# Mutating a minibinder against D-3-phosphoglycerate dehydrogenase

Our target was D-3-phosphoglycerate dehydrogenase from Pseudomonadota.

Target sequence: MNFPEVSLPLHGGRRLMHIHENRPGVLTALNQIFADQGVNIAAQYLQTSARMGYVVIDIEADSDVAEKALLAMKAIPGTIRARLLY

Starting binder: SREKEEEAIDFLAFLPRYIKKNPGADSSGLILLMRLTMKDALERGVASRRIREEYERSMKDLLAFFRERGDREGYRRARRAYREYLRRIASQ

Here is the predicted structure of the unmutated complex.
């Protein structure tokens, strides 16, 4: 099986990553964080497996808003790891 | 900043540890996250020597892990990611 080249070009100003258990409600909680803050999601990439899921989210926000979103993401039940790249 | 550097290093170290600790988990997504973390850091000019050294250590660790277990798909994915990194470093 060939390993495909994967490229996720940056569409917004800030990039977040969330790794989570594959359980109901995690994606809904993630999207609600950004809806609550009125943050524009420029791009989203999601993948789910039997045990876990991950999402890469590009947002149009300043650093204070992105850091608040990061803290809220870490509080979602089922979070394995979350990170704000910049 | 030093704090942001430490966070990147911790994240890059965490991912291979998680893969090795959870061998039934789909490693393809976690390898992608390592690739994106390093690619973005290199493109933004914030991939310090310490961050690059941690990425190199982590990827070599995964290659050895997948080879020892006979995980051909994990090995191929990790090898492709590492070769991509080496090409980017060579072009700087």
């Amino acid at each position: 099986m060939n390993f495909p080249e994967v490229s996720l070009p940056l569409h917004g100003g800030r990039r977040l990553m969330h790794i989570h258990e594959n359980r109901p409600g995690v994606l809904t909680a993630l999207n609600q964080i950004f809806a609550d803050q009125g943050v524009n999601i420029a791009a989203q990439y999601l993948q789910t497996s039997a045990r876990m899921g991950y999402v890469v989210i590009d947002i149009e926000a300043d650093s204070d808003v992105a850091e608040k979103a990061l803290l809220a993401m870490k509080a979602i039940p089922g979070t394995i790891r979350a990170r704000l790249l910049y | 900043s030093r704090e942001k550097e430490e966070e990147a290093i911790d994240f890059l170290a965490f991912l291979p540890r998680y893969i090795k600790k959870n061998p039934g988990a789909d490693s393809s997504g976690l390898i992608l996250l390592m690739r994106l973390t390093m690619k973005d850091a290199l493109e933004r000019g914030v991939a310090s020597r310490r961050i690059r050294e941690e990425y190199e250590r982590s990827m070599k660790d995964l290659l050895a892990f997948f080879r020892e277990r006979g995980d051909r798909e994990g090995y191929r994915r990790a090898r492709r990611a590492y070769r991509e990194y080496l090409r980017r470093i060579a072009s700087q």

Every structure and outcome here was computed, and none was checked by experiment.

## Step 1: L33W/R76F

We began with L33W/R76F, and predicted affinity decreased sharply. On binder helix 2, L33 had rested against target M17, I19 and Y54. Tryptophan reached target L8, V55 and V56 but gave up I19, so its large ring may have fitted this strand surface poorly. On helix 4, R76F removed a glancing contact with target F3 and may share the blame. The starting design remained our baseline.

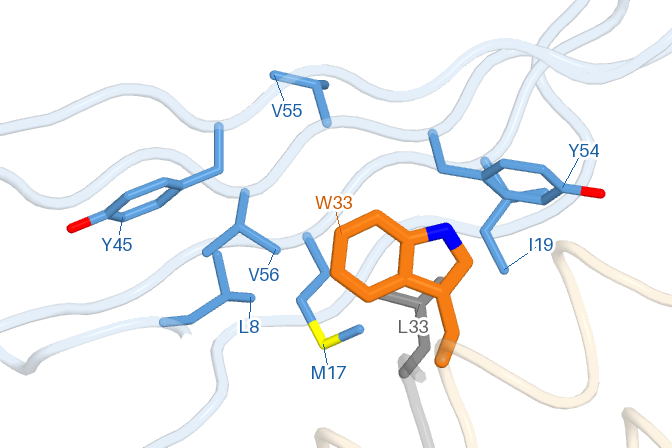
L33W, with the old side chain gray, the new one orange, and target residues including M17, I19 and Y54 blue. The close-ups each come from a single predicted structure, whose polar contacts are dashed; a bond that most other predictions lack is treated as absent in the text.

## Step 2: L33F/E43D

L33F/E43D was predicted to strengthen binding and became the baseline. Phenylalanine kept leucine's contacts with target M17, I19 and Y54 and added V56, suggesting that a single ring filled this hydrophobic patch well. Binder position 43 had no lasting contact before or after, though its effect was not isolated. Elsewhere, binder E7 gained a salt bridge to target R83, while binder D40 lost one to target R15.

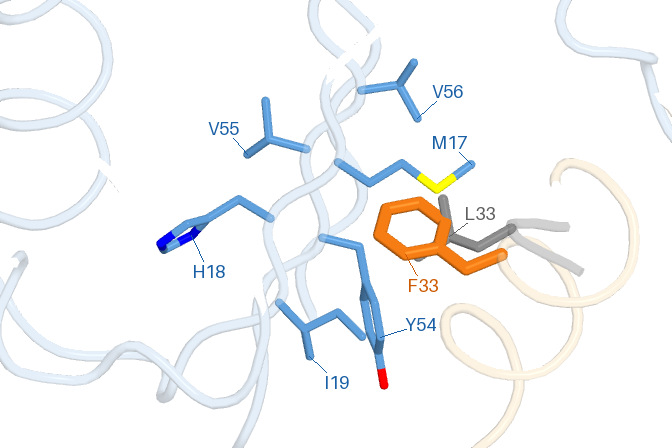
L33F beside target M17, I19, Y54 and V56.

## Step 3: A25I

With A25I, predicted affinity was essentially unchanged. In a binder loop, alanine had grazed target M52, whereas isoleucine leaned against target R51. Extra hydrocarbon against this target loop apparently offered little, and A25 stayed.

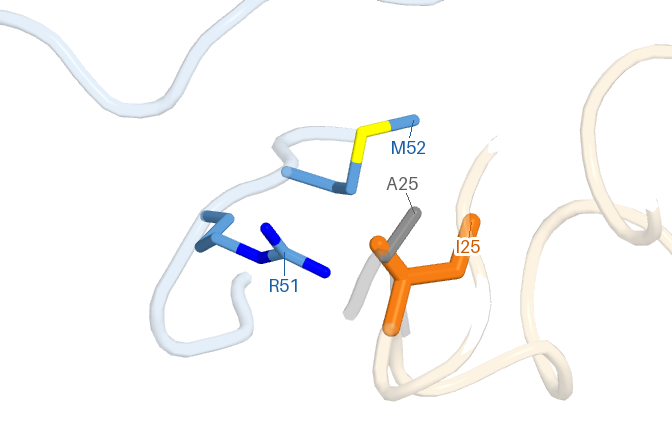
A25I near target R51 and M52.

## Step 4: K39Q

Next came K39Q, which ranked higher and was carried forward. Neither side chain on helix 2 held a steady target contact at this stage, so direct contacts did not explain the gain. The effect may have been indirect: binder E5 gained a backbone hydrogen bond to target Y86, and binder L32 settled back against target V6.

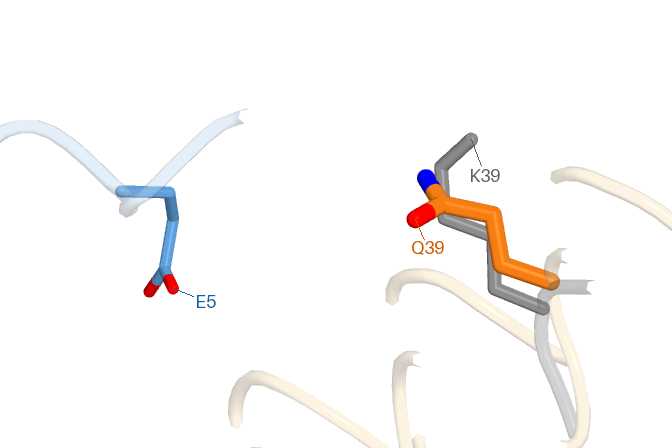
K39Q with target E5.

## Step 5: D61E/R77L

D61E/R77L was predicted to weaken binding and was set aside. Position 61, on binder helix 3, stayed out of the interface, while L77 on helix 4 made new contacts with target F3 and P4. Meanwhile, binder E7 lost its salt bridges to target R81 and R83. The added hydrophobic packing may not have repaid the loss of those charge pairs.

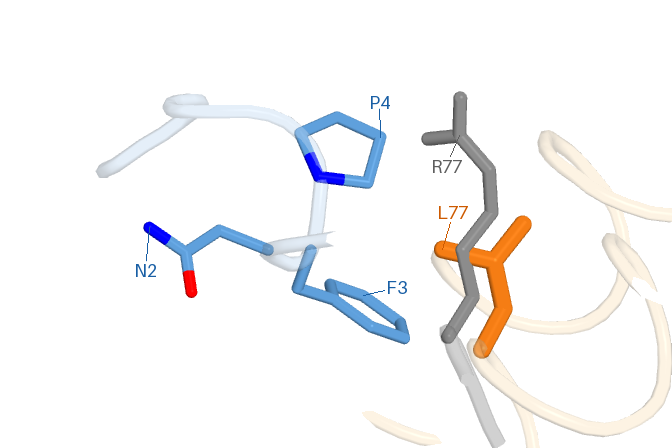
R77L beside target N2, F3 and P4.

## Step 6: F33Q/R35M

F33Q/R35M ranked far lower, and the baseline stood. The variant could not be placed reliably, leaving only the old contacts to reason from. Binder F33 had covered the hydrophobic patch, while binder R35 had paired with target E5 and hydrogen-bonded to the backbone of target V6. Polar glutamine would suit the first role poorly, and methionine could not reproduce arginine's charge or hydrogen bonding.

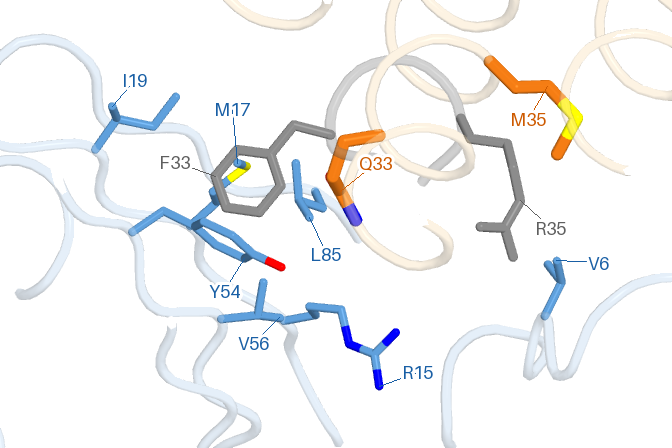
F33Q/R35M with target residues including V6, M17, I19 and Y54.

## Step 7: D10E/Q39Y

Under D10E/Q39Y, the modelled interface deteriorated, and neither mutation was kept. On binder helix 1, D10 had formed a salt bridge with target R81, which the longer glutamate only brushed. Y39 found no stable partner. Binder E7 also lost both its salt bridges, and binder E5 its hydrogen bond to target Y86. Either mutation could have disturbed these polar contacts.

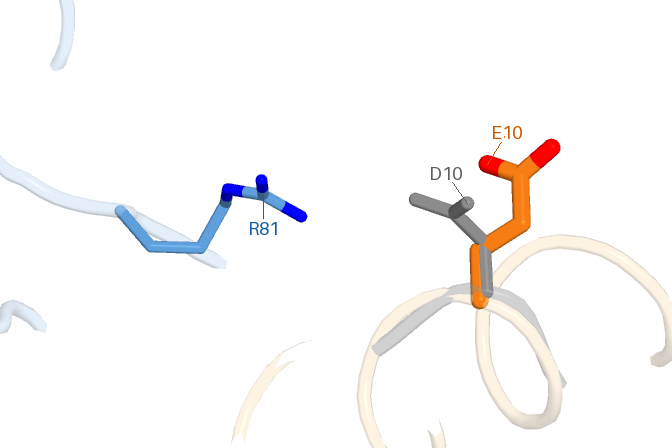
D10E next to target R81.

## Step 8: E5L/R44I

E5L/R44I decreased predicted affinity greatly and was dropped. Binder E5 on helix 1 and R44 on helix 2 had both made hydrogen bonds with Y86, the last residue of the target chain. L5 lost contact, while I44 kept only the packing. This end of the target seemed to favor polar partners over purely aliphatic ones.

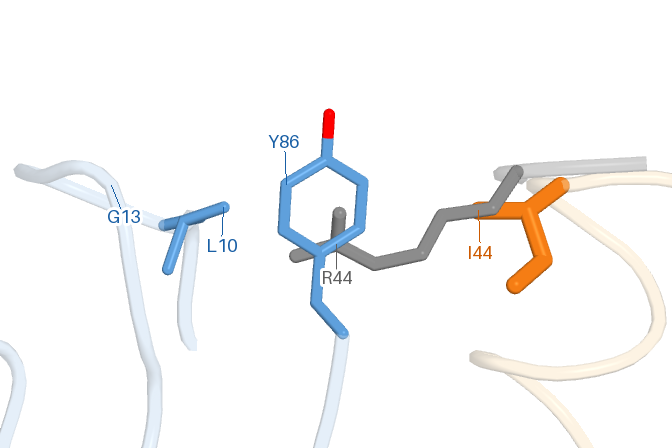
R44I with target L10, G13 and Y86.

## Step 9: Y18F/M34A

With Y18F/M34A, the modelled interface improved, giving us a new baseline. On binder helix 1, F18 lay against target M52 and I80 just as tyrosine had, and shedding the hydroxyl may have suited those nonpolar neighbors. Position 34 on helix 2 had no persistent contact in either form. Binder R35 gained packing with target E5, while binder F14 left target I80. The contacts did not reveal which mutation helped.

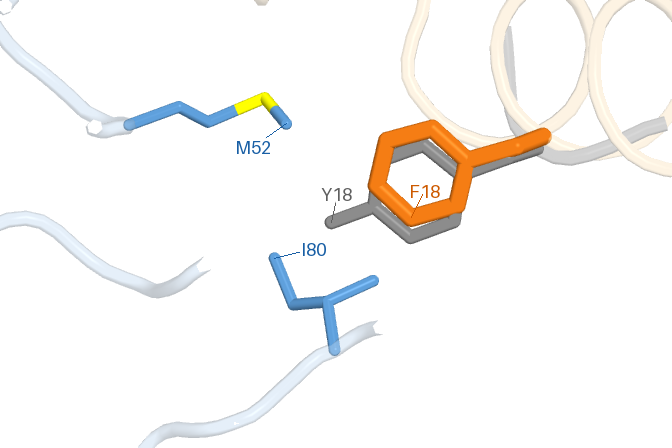
Y18F beside target M52 and I80.

## Step 10: E7L/D26H

E7L/D26H was predicted to weaken binding severely and was discarded. No dependable binding arrangement emerged. In the baseline, binder E7 had bridged target R81 and R83, and loop residue D26 had touched target S49 and made a backbone hydrogen bond to target Y54. Leucine's inability to pair with the arginines was a plausible cause, although histidine may also have disturbed the loop.

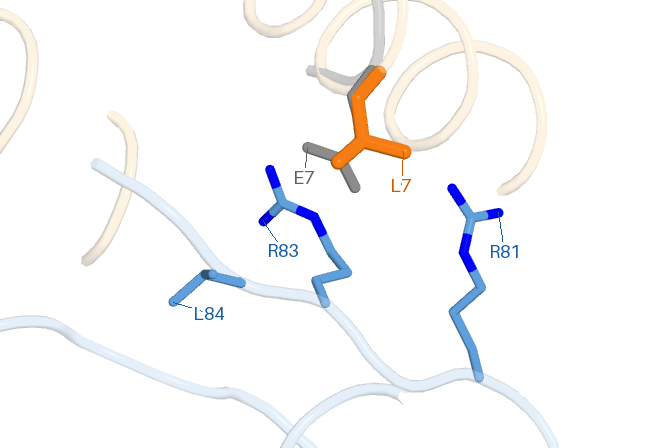
E7L, laid onto the earlier design's pose, with target R81, R83 and L84.

## Step 11: K4F/F33E

For K4F/F33E, predicted affinity decreased steeply, so the baseline held. The variant's position on the target was uncertain. K4, on binder helix 1, had hydrogen-bonded to the backbone of target L84 and lain against target Y86, and a phenylalanine side chain could not supply that bond. Glutamate at 33 would put a charge on the hydrophobic patch, probably at a high cost in lost hydration.

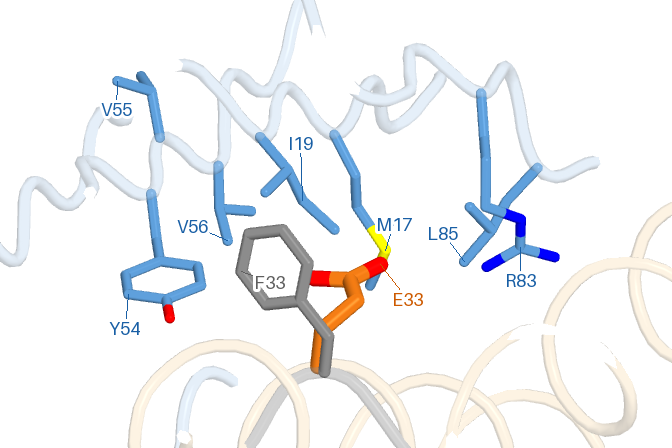
F33E, superimposed on the earlier design's pose, with target M17, I19, Y54 and V56.

## Step 12: K4E/F33L

At the same positions, K4E/F33L ranked far below the baseline and was not retained. With its charge reversed, binder residue 4 let go of target L84 and Y86. Leucine at 33 still met target M17 and I19 but no longer reached Y54 or V56. Binder L32 also lost target V6 and Y45, so the penalty may have come from several places.

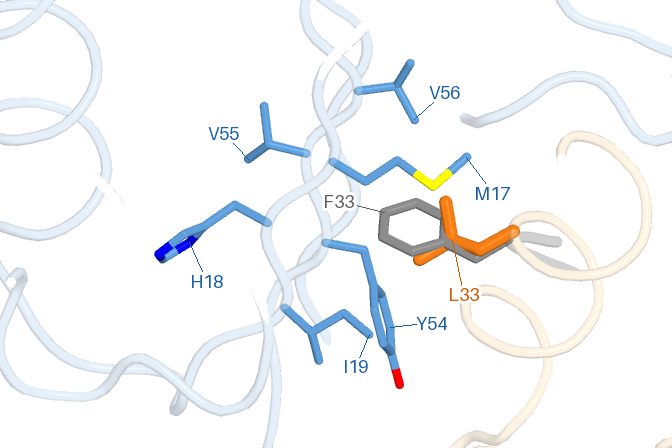
F33L with target M17, I19, Y54 and V56.

## Step 13: L30V

L30V left predicted affinity about where it was. On binder helix 2, the smaller valine still contacted target Y54. Around it, gains and losses perhaps cancelled: binder F18 picked up target I19 and Y54, for example, while binder K4 lost its hydrogen bond to target L84. The baseline kept leucine.

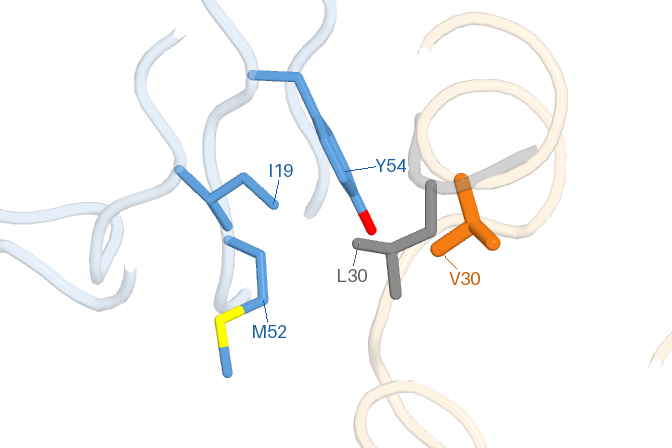
L30V near target I19, M52 and Y54.

## Step 14: E7V/R80Y

E7V/R80Y brought a large decrease in predicted affinity and went no further. The variant had no trustworthy placement. Both mutations removed charges that had complemented the target: binder E7 had paired with target R81 and R83, and R80 on binder helix 4 with target E5. As in step 10, a hydrophobic residue at 7 accompanied the collapse, but again it did not come alone.

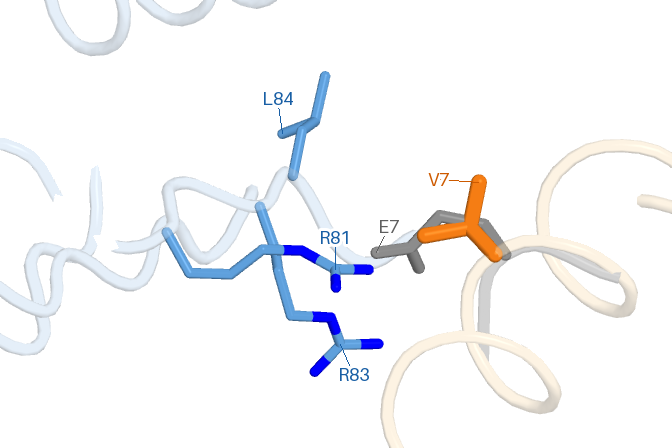
E7V, overlaid on the earlier design's pose, with target R81, R83 and L84.

## Step 15: R44Y/V46T

With R44Y/V46T, the modelled interface deteriorated markedly, and the pair was rejected. Binder Y44 still lay against target Y86, but in the following loop, threonine lost valine's contact with that ring. Binder K4 also parted from target L84 and Y86. Together with step 8, this suggested that simply touching Y86 from position 44 was not enough.

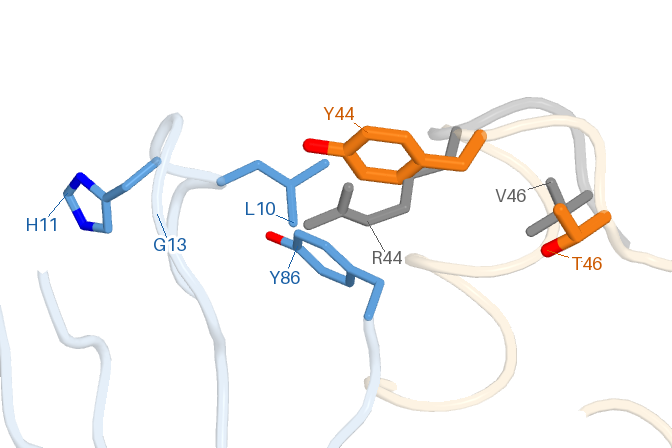
R44Y/V46T with target L10, H11, G13 and Y86.

## Step 16: D10E/D26G

D10E/D26G ranked about level with the baseline and was not adopted. This time binder E10 kept the salt bridge to target R81, so glutamate's length alone was unlikely to explain step 7. Glycine at 26 only skimmed target S49 and Y54. Its neighbors may have compensated, as binder G24 made a backbone hydrogen bond to target S49 and binder N22 met target M52.

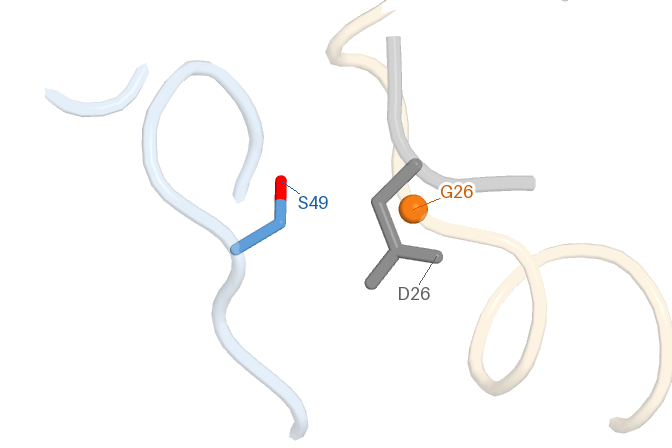
D26G beside target S49.

## Step 17: M38I

M38I made no appreciable difference to predicted binding, and methionine stayed. Although on binder helix 2, neither residue engaged the target consistently, which probably made this hydrophobic exchange easy to tolerate.

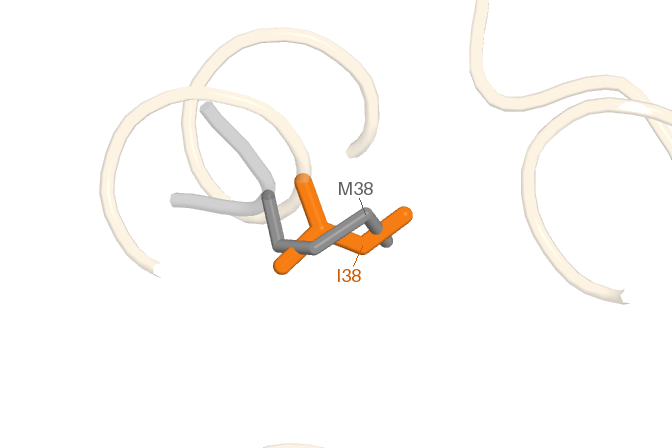
M38I, with no target residue close enough to be drawn.

## Step 18: E73R

After E73R, predicted affinity was much the same, and the baseline was retained. This reversed a charge on binder helix 4, but neither side chain had a regular target partner, so there was apparently no pairing to gain or lose.

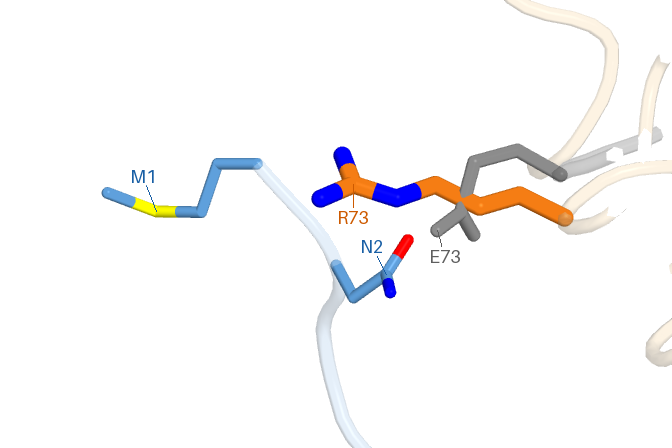
E73R with target M1 and N2.

## Step 19: L30I/R83S

L30I/R83S ranked alongside the baseline and did not replace it. Like valine, isoleucine at binder position 30 preserved the contact with target Y54. The binder's own residue 83, on helix 4, stayed out of the interface. Binder E7 lost its bridge to target R81, among other losses, but new packing, including binder F11 against target M17, may have offset them.

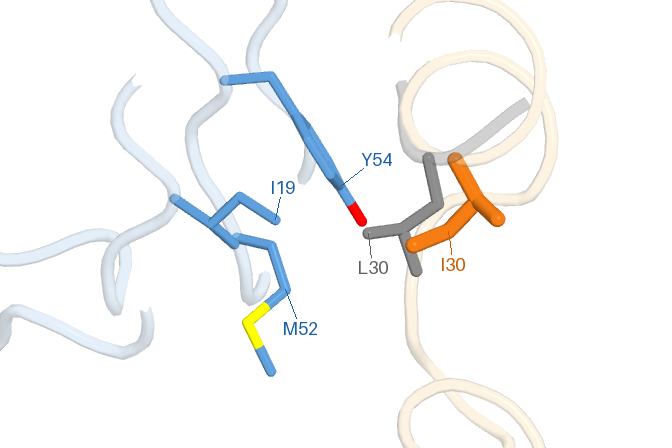
L30I near target I19, M52 and Y54.

## The resulting design

The best design came from step 9. It carried Y18F/L33F/M34A/K39Q/E43D, ranked far higher than the start and had a confidently predicted interface.

Final sequence: SREKEEEAIDFLAFLPRFIKKNPGADSSGLILFARLTMQDALDRGVASRRIREEYERSMKDLLAFFRERGDREGYRRARRAYREYLRRIASQ

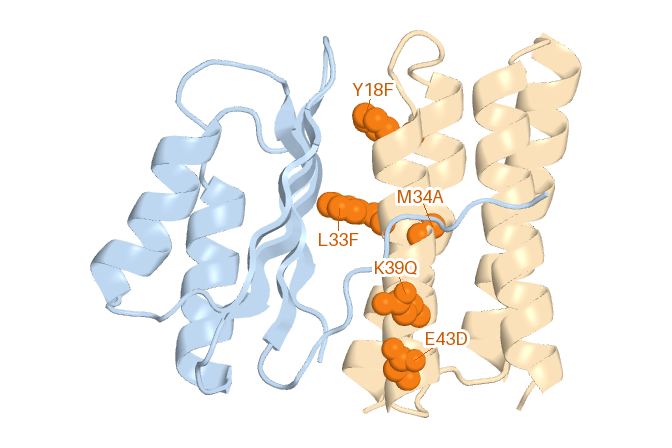
The whole final complex, with the target pale blue, the binder pale orange and the mutated side chains as orange spheres.

## What this target wanted from a binder

The predictions favored hydrophobic cover for the target's strands, supplied by binder helices 1 and 2. The best designs had phenylalanine at 33, against target M17, I19, Y54 and V56. Around it, binder F11 met target I19, binder F18 met target M52 and I80, and leucines at 32 and 36 extended the packing. Position 30 accepted leucine, valine or isoleucine.

They also favored matching charges around that patch: acidic residues at binder 7 and 10 facing the target's R81 and R83, and arginines at 35 and 80 near target E5. Binder K4, R44 and V46 gathered around target Y86. Glutamine at 39 was the only gain traced to a single mutation, and in the final model it hydrogen-bonded to the backbone of target L8.

New hydrophobic contacts from binder positions 25 and 77 came with no predicted benefit. The changes to avoid, each seen only in paired mutations, were a polar, charged or oversized residue at 33 or a return to leucine there, a hydrophobic residue at 7, and replacement of the side chains surrounding target Y86.